# Binding a strand edge on a pantothenate kinase

An exposed β-strand offers backbone hydrogen bonds, but a partner must also suit the side chains around it. On the type III pantothenate kinase of Hahella chejuensis, such an edge lay among hydrophobic patches, glycine-rich loops and charges of both signs.

Target sequence: MKELDLDAGNSGLKWRLVESGRVIDRGIIIYGANAQKWSMPTKGACRAFVSSVSSKEVDDAIREVLKDIKDVFWAKTASSYGSLVNAYADYASLGVDRWLALIAAYSKYPEDLCVIDCGTAVTVDYVDKFGVHKGGYIAPGGALMLKSLNVNTAALKGTYGYDSELIPGSSTRECIERGVYYMQKAFVLSVARRCAESRIVCTGGGVKALLGNDEAYTYVEDLVLDGLRIVANAVPVN

Starting 65-residue minibinder: DEEEEEFEAKLDALVERLMQADEEEAEAIAEQIRQLAEDYDVDIELDISPEGNPYQIKFSGPEER

The two are predicted to dock like this:
Amino acid sequence: MKELDLDAGNSGLKWRLVESGRVIDRGIIIYGANAQKWSMPTKGACRAFVSSVSSKEVDDAIREVLKDIKDVFWAKTASSYGSLVNAYADYASLGVDRWLALIAAYSKYPEDLCVIDCGTAVTVDYVDKFGVHKGGYIAPGGALMLKSLNVNTAALKGTYGYDSELIPGSSTRECIERGVYYMQKAFVLSVARRCAESRIVCTGGGVKALLGNDEAYTYVEDLVLDGLRIVANAVPVN
Amino acid sequence: DEEEEEFEAKLDALVERLMQADEEEAEAIAEQIRQLAEDYDVDIELDISPEGNPYQIKFSGPEER
């Protein structure tokens, strides 16, 4: 029995085709002007599970692509999942991607956690060992920081140097690139240090390029999709 | 294993850049992704729509044939 898991973020969509508990195919759709051209292996999939924090246009495109799948489930943020308890006063306003990441992280590591997702935005969420979510932070990712500084689009064409230089720049481009890198790294280190005894779980595109292979961090490739699969496995099959 | 993790890290960096690229830069990054996949013997399908930026990357591991 084949099932599809979709994680629709602000910049793109990741999907996984799952059969017998194994990911047999996966892909990435980067949003463009023409959503009708999206392709994923929907034929033969009996169920689909969707996490979306994206636009109505993206959600409508997902509905169209999945229209022939018998059962399509849209994940929603809840006030709790098992012993995990959502800290937001209005629990539904916590992004479903952040909620699913917490479900995955706490299911695997039921201890004091700092969960960091380095994507289009950097999100940080704290959970204690009893499963009580303690809140967190949202900050712009590196690409958004660069975009916010750039009134001159030509500078973005030279951004291949997203590398780990902390030495002060000696040109405007170097100052921008190294300043963005400095802010990202300093922020991640600072939020991780806030809870000294917590396990630091990191995910998201480019997180390894930012932080390297430091053993102080637990890296998980697709934490949101892992959380979505945990929820999916709990849904009874008819 | 270690080679798969190295591929994923390099790919993640290129995809992050691709998501923010203009049309001209996106084509150059797409070529780097193709070269990376070839270097690591990973089978990919990369579809670049003529009406926009690159839209889709599908990964299939080597299939036994």

The binder's second strand paired through Tyr55, Ile57 and Phe59 with target Ile30, Ile28 and Arg26, while its first helix lay alongside. All structures and outcomes here were predicted computationally, without experimental testing. Each round altered the baseline, the best design so far, and substitutions were kept only where stated.

## Round 1: Gln56Asn

Binder Gln56 touched target Ile29, Trp38 and Ser39 and hydrogen-bonded to the backbone of Lys37 and Ser39. Shortening it left predicted affinity about the same. Asparagine kept both bonds, suggesting that either amide could reach.

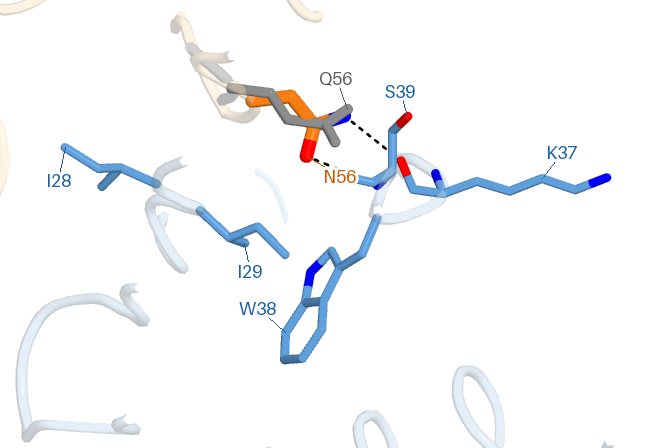
Gln56Asn near target Lys37, Trp38 and Ser39, with the old side chain gray, the new one orange and target residues blue. Throughout, dashed lines are the polar contacts of just the one model drawn; the text follows the consensus of the predictions, so the two can differ.

## Round 2: Arg17Glu

In the binder's first helix, Arg17 rested against target Tyr160. Reversing its charge made little predicted difference. Glutamate met target Leu156, while binder Lys10 and Leu14 took up Tyr160, perhaps compensating.

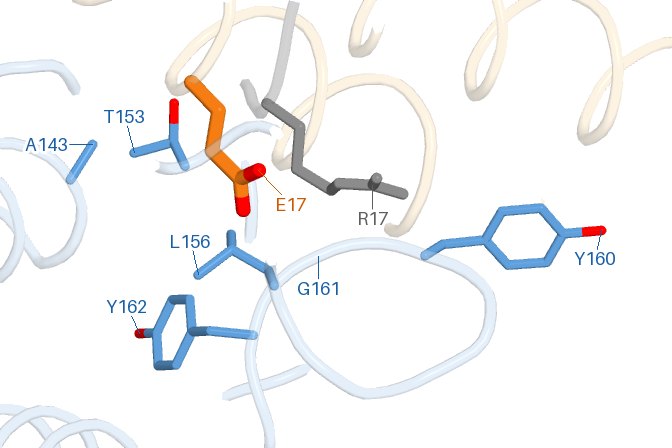
Arg17Glu near target Leu156 and Tyr160.

## Round 3: Arg17Phe + Glu25Tyr + Gln32Trp

Binder Arg17 touched target Tyr160; in the second helix, Glu25 grazed target Lys157 and Gln32 had no steady partner. Predicted affinity fell sharply. The binder could not be placed reliably, leaving the cause unresolved.

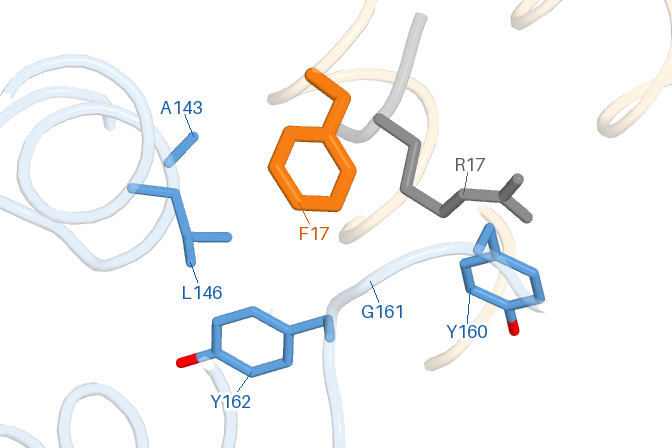
Arg17Phe near target Tyr160 and Tyr162.

## Round 4: Val15Tyr + Asp22Gln

Binder Val15 lay against target Ile28, while loop residue Asp22 made no lasting contact. The pair was expected to be neutral. Tyrosine added target Lys14 and glutamine reached target Leu156 and Gly158, but the binder shifted and lost other contacts, possibly cancelling any benefit.

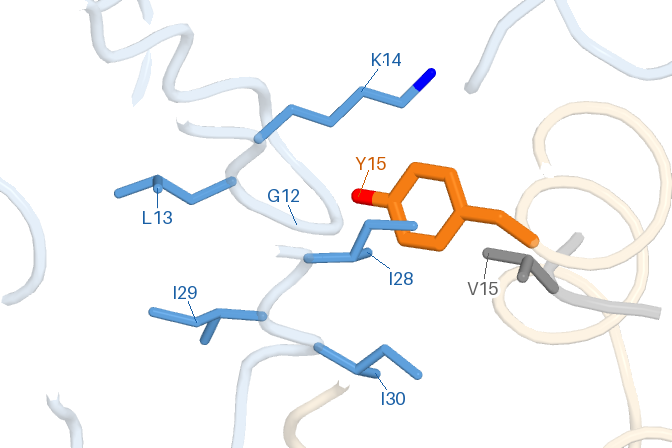
Val15Tyr beside target Lys14 and Ile28.

## Round 5: Glu8Arg + Ile57Thr

Binder Glu8 formed a salt bridge with target Arg26, and Ile57 paired with target Ile28. These substitutions were expected to hurt badly, and no dependable complex emerged. Repulsion from Arg26 or a less hydrophobic binder strand could have been responsible.

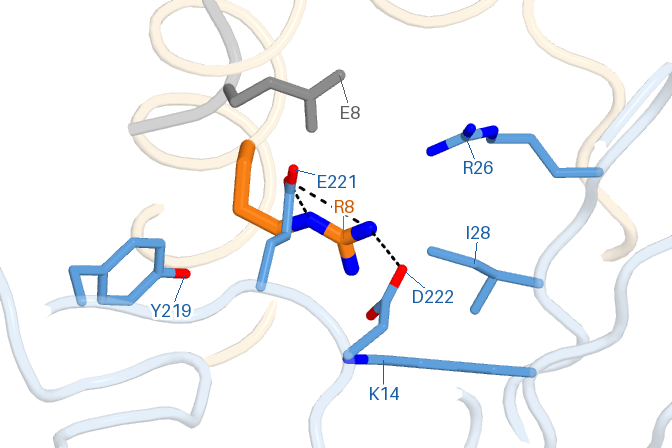
Glu8Arg near target Arg26 and Glu221.

## Round 6: Arg17Leu + Leu18Gly + Glu24Gln

Binder Arg17 and Leu18 touched target Tyr160 and Ile30 respectively; Glu24 had no regular partner. Predicted affinity held steady. In a shifted pose, Leu17 met target Leu156 and Tyr160, Gln24 brushed target Ala154, and glycine gave up Ile30. That packing was apparently dispensable or offset.

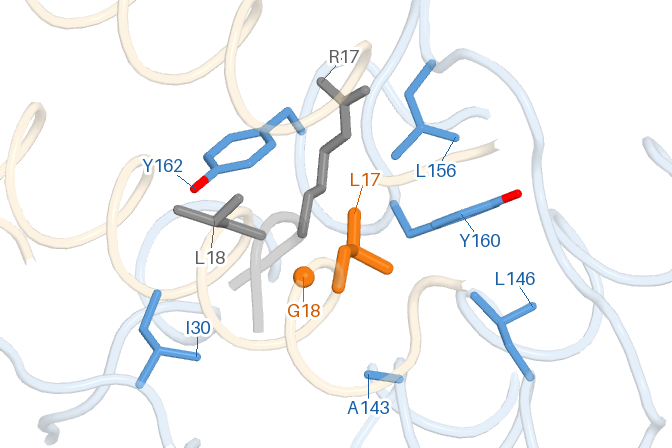
Arg17Leu + Leu18Gly near target Ile30, Leu156 and Tyr160.

## Round 7: Leu18Val + Gln56Asn + Phe59Gln

Binder Leu18 contacted target Ile30, Gln56 the target's Lys37–Ser39 loop, and Phe59 target Arg26 and Ile28. Little changed in predicted affinity. Valine and asparagine kept most of those contacts. Gln59 lost the ring's packing but preserved the backbone bond to Arg26, which may have mattered more.

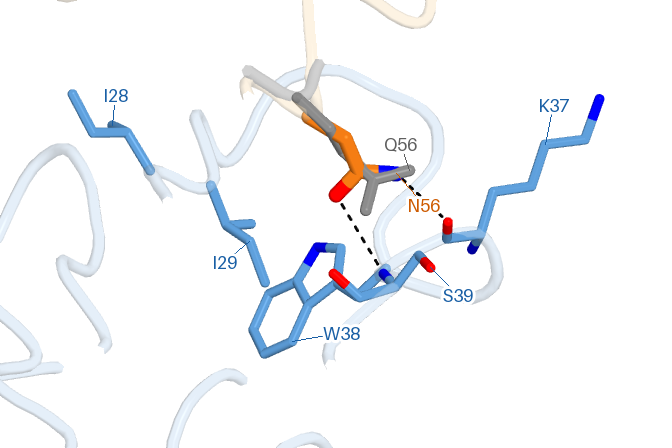
Gln56Asn beside target Lys37, Trp38 and Ser39.

## Round 8: Glu25Asp

Binder Glu25 only skimmed target Lys157. With aspartate, predicted affinity rose slightly, and this design became the baseline. The shorter side chain settled against target Thr153, perhaps seating the second helix more closely.

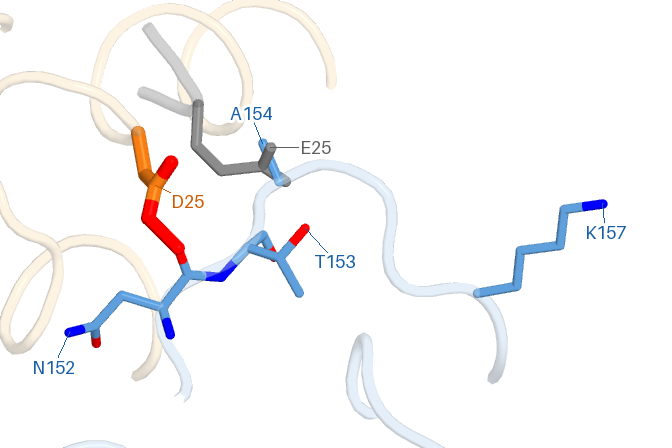
Glu25Asp near target Thr153 and Lys157.

## Round 9: Met19Leu + Ile57Gln + Glu63Met

Binder Met19 lay against target Ser11 and Gly12, Ile57 paired with target Ile28, and Glu63 grazed target Val23. Predicted affinity fell steeply, with no trustworthy binding arrangement. As in round 5, a polar residue had replaced Ile57, a plausible cause that was never isolated.

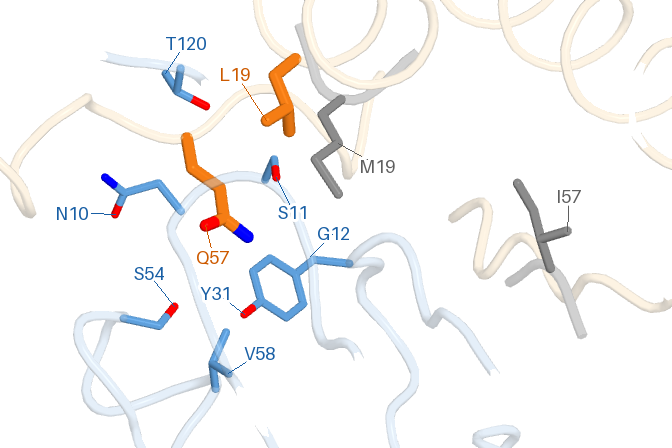
Met19Leu + Ile57Gln with target Ser11, Gly12 and Tyr31.

## Round 10: Glu8Phe + Ala13Val + Phe59Tyr

Binder Glu8 now sat against the like-charged target Glu221, Ala13 brushed target Tyr160, and Phe59 covered target Arg26 and Ile28. The combination was expected to help and was carried forward.

Phe8 spanned target Arg26 and Glu221, Val13 reached target Tyr162 and Gly205, and Tyr59 maintained the strand pairing. Less repulsion and fuller packing offered a likely explanation, though no single substitution could be credited.

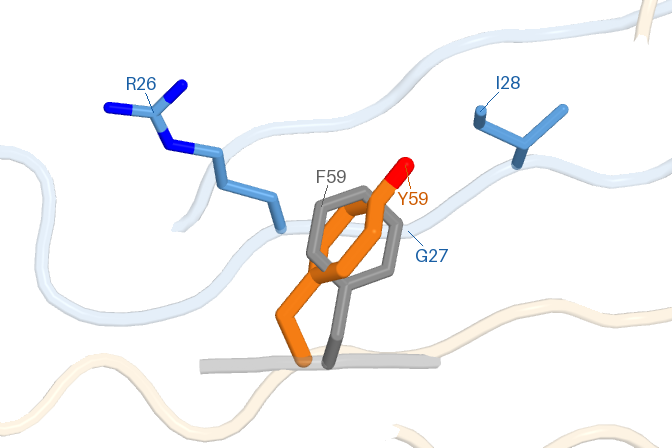
Phe59Tyr beside target Arg26 and Ile28.

## Round 11: Asp12Lys

Binder Asp12 formed a salt bridge with target Lys14 and a hydrogen bond to the target's Gly205 backbone. Charge reversal brought a large fall in predicted affinity. Lysine found salt bridges with target Glu221 and Asp222, but these apparently could not replace the acid's interactions.

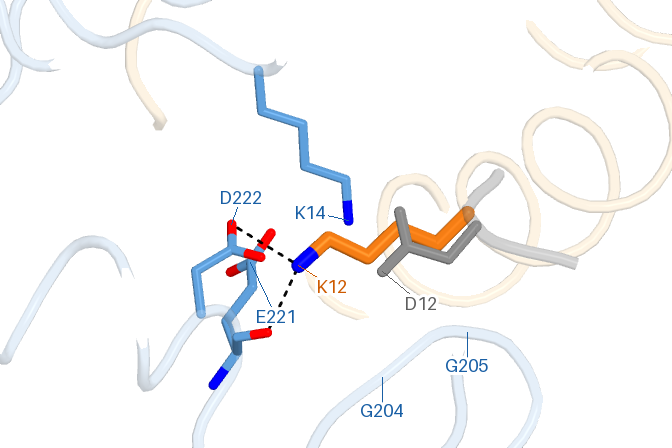
Asp12Lys among target Lys14, Gly205, Glu221 and Asp222.

## Round 12: Gly61Tyr

Just past the binder's pairing strand, Gly61 scarcely reached target Ile24. Predicted affinity probably fell. Tyrosine touched target Val23 and hydrogen-bonded to target Arg26, but binder Val13, Arg17 and Asp25 each lost some packing, which may have outweighed the gains.

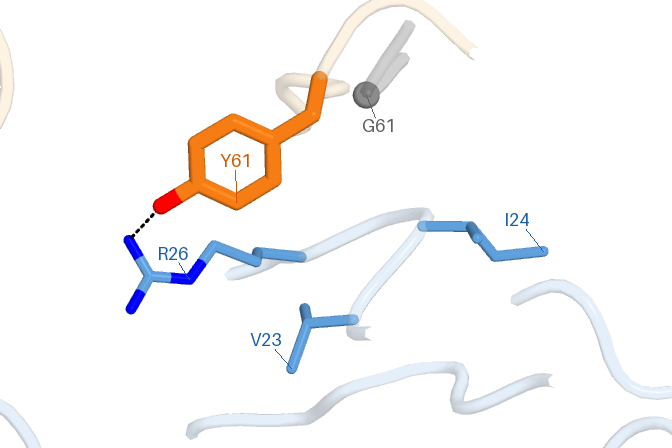
Gly61Tyr near target Val23, Ile24 and Arg26.

## Round 13: Asp25Tyr + Asp39Leu

In the binder's second helix, Asp25 and Asp39 hydrogen-bonded to target Asn152 and Tyr160 respectively. Replacing both was expected neither to help nor to hurt. The bonds disappeared, but tyrosine still lay against target Asn152 and Ala154, so packing may have sufficed.

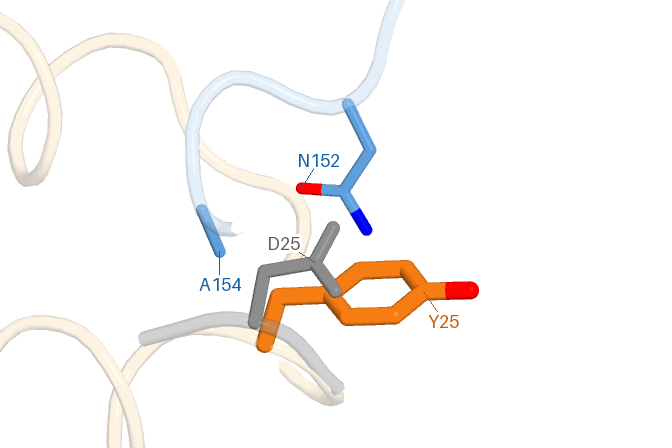
Asp25Tyr beside target Asn152 and Ala154.

## Round 14: Glu4Arg + Arg17Glu + Ser60Arg

Binder Glu4 and Ser60 lightly touched target Arg26 and Asp25 respectively, while Arg17 leaned on target Leu156 and Tyr162. Predicted affinity rose greatly, and all three substitutions entered the baseline.

Arg4 formed a salt bridge with target Glu221, despite the nearby Arg26. Arg60 formed another with target Asp25 and bonded to the target's Ile24 backbone. Glu17 bonded to the backbone of target Tyr162. Since Arg17Glu alone had been neutral on an earlier baseline, the salt bridges seemed the likelier cause, although neither was tested separately.

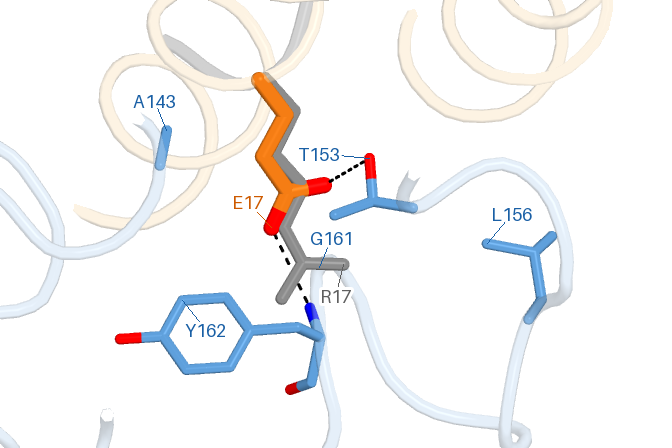
Arg17Glu near target Thr153, Gly161 and Tyr162.

## Round 15: Ala9Gln

Binder Ala9 met target Tyr219 through packing and a hydrogen bond from its own backbone. Glutamine left predicted affinity essentially unchanged. It bonded to the backbone of target Gly204, Gly206, Val207 and Lys208, perhaps only repaying the cost of shedding water.

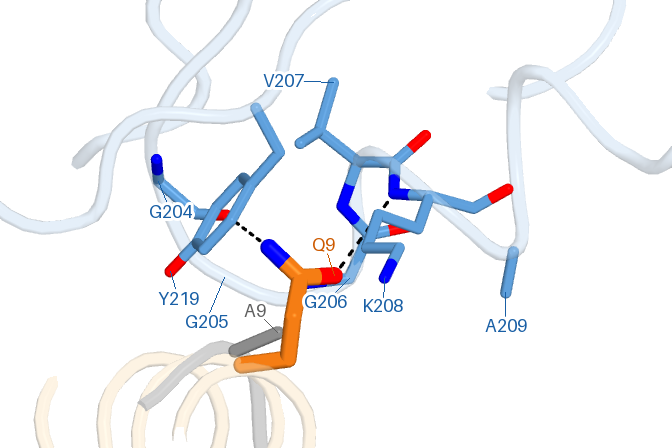
Ala9Gln near target Gly204, Gly206, Lys208 and Tyr219.

## Round 16: Glu16Ser + Pro50Tyr + Gly61Glu

Binder Glu16 touched target Gly119 and hydrogen-bonded to target Thr120. In the binder's loops, Pro50 lacked a steady partner and Gly61 grazed target Arg26. The trio was expected to hurt severely, and the binder's position became uncertain. Lost Glu16 contacts or altered loop geometry might have contributed.

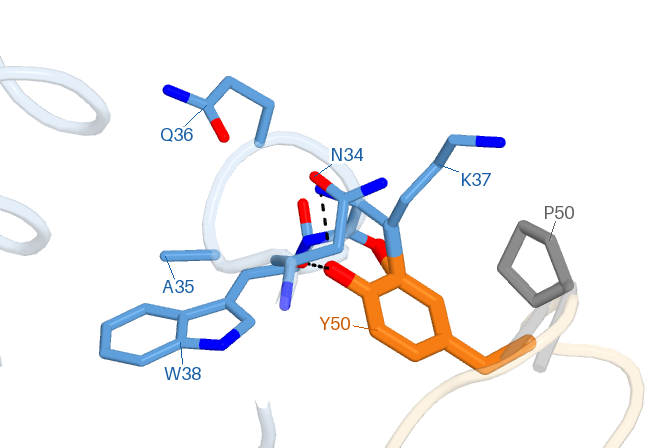
Pro50Tyr near target Lys37 and Trp38, with the old binder laid onto the new pose.

## Round 17: Gln20Leu + Gly61Leu

Binder Gln20 hydrogen-bonded to target Ser11 and touched target Ala143, Leu144 and Lys147; Gly61 skimmed target Arg26. Predicted affinity rose, and both leucines were kept.

Leu20 rested on Ala143 and Leu144, a nonpolar patch that plausibly suited it, while Leu61 hardly engaged the target. Binder Gly52 also gained a backbone bond with target Ala33. Each substitution's share remained unknown.

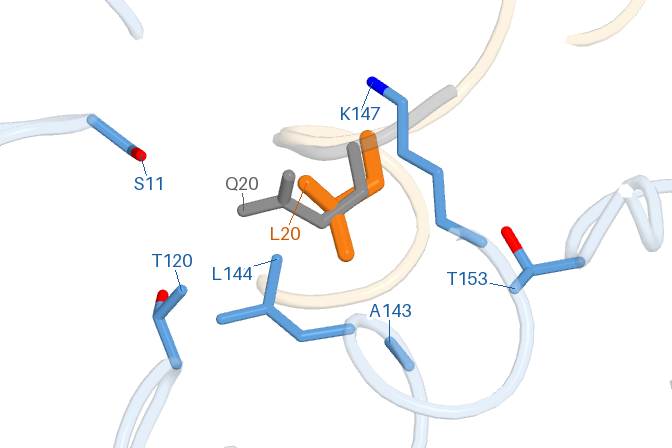
Gln20Leu near target Ser11, Ala143 and Leu144.

## The final design

Round 17 gave the best design, with predicted affinity far above the start and a confidently modelled interface. It carried Glu4Arg + Glu8Phe + Ala13Val + Arg17Glu + Gln20Leu + Glu25Asp + Phe59Tyr + Ser60Arg + Gly61Leu.

Final sequence: DEEREEFFAKLDVLVEELMLADEEDAEAIAEQIRQLAEDYDVDIELDISPEGNPYQIKYRLPEER

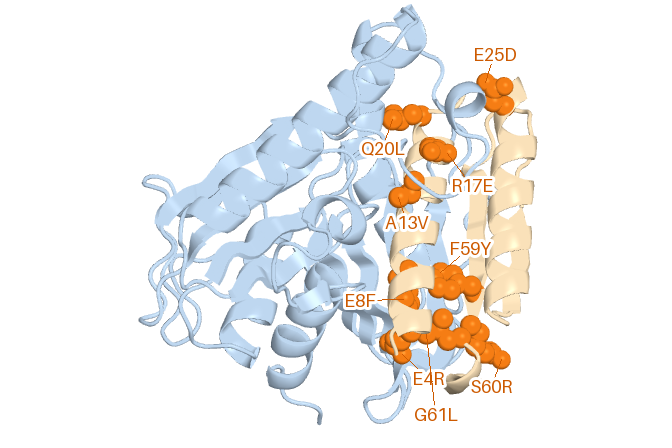
The final complex, with the target pale blue, the binder pale orange and side chains that differ from the start as orange spheres.

## What the predictions favored

The predictions favored backbone pairing through binder positions 55, 57 and 59, supported by a helix presenting an acid at 12 to target Lys14. Within combinations, they favored arginines at 4 and 60 facing target Glu221 and Asp25, aromatic rings at 8 and 59 against target Arg26, and nonpolar side chains at 13 and 20. Aspartate at binder position 25 slightly outperformed glutamate, while positions 9, 15, 17, 18 and 56 tolerated some variation.

The clearest thing to avoid was lysine at binder position 12. Polar replacements for Ile57 and loss of Glu16 were suspect, though seen only alongside other substitutions, and tyrosine at 61 was probably unfavorable. Additional contacts alone did not reliably raise predicted affinity.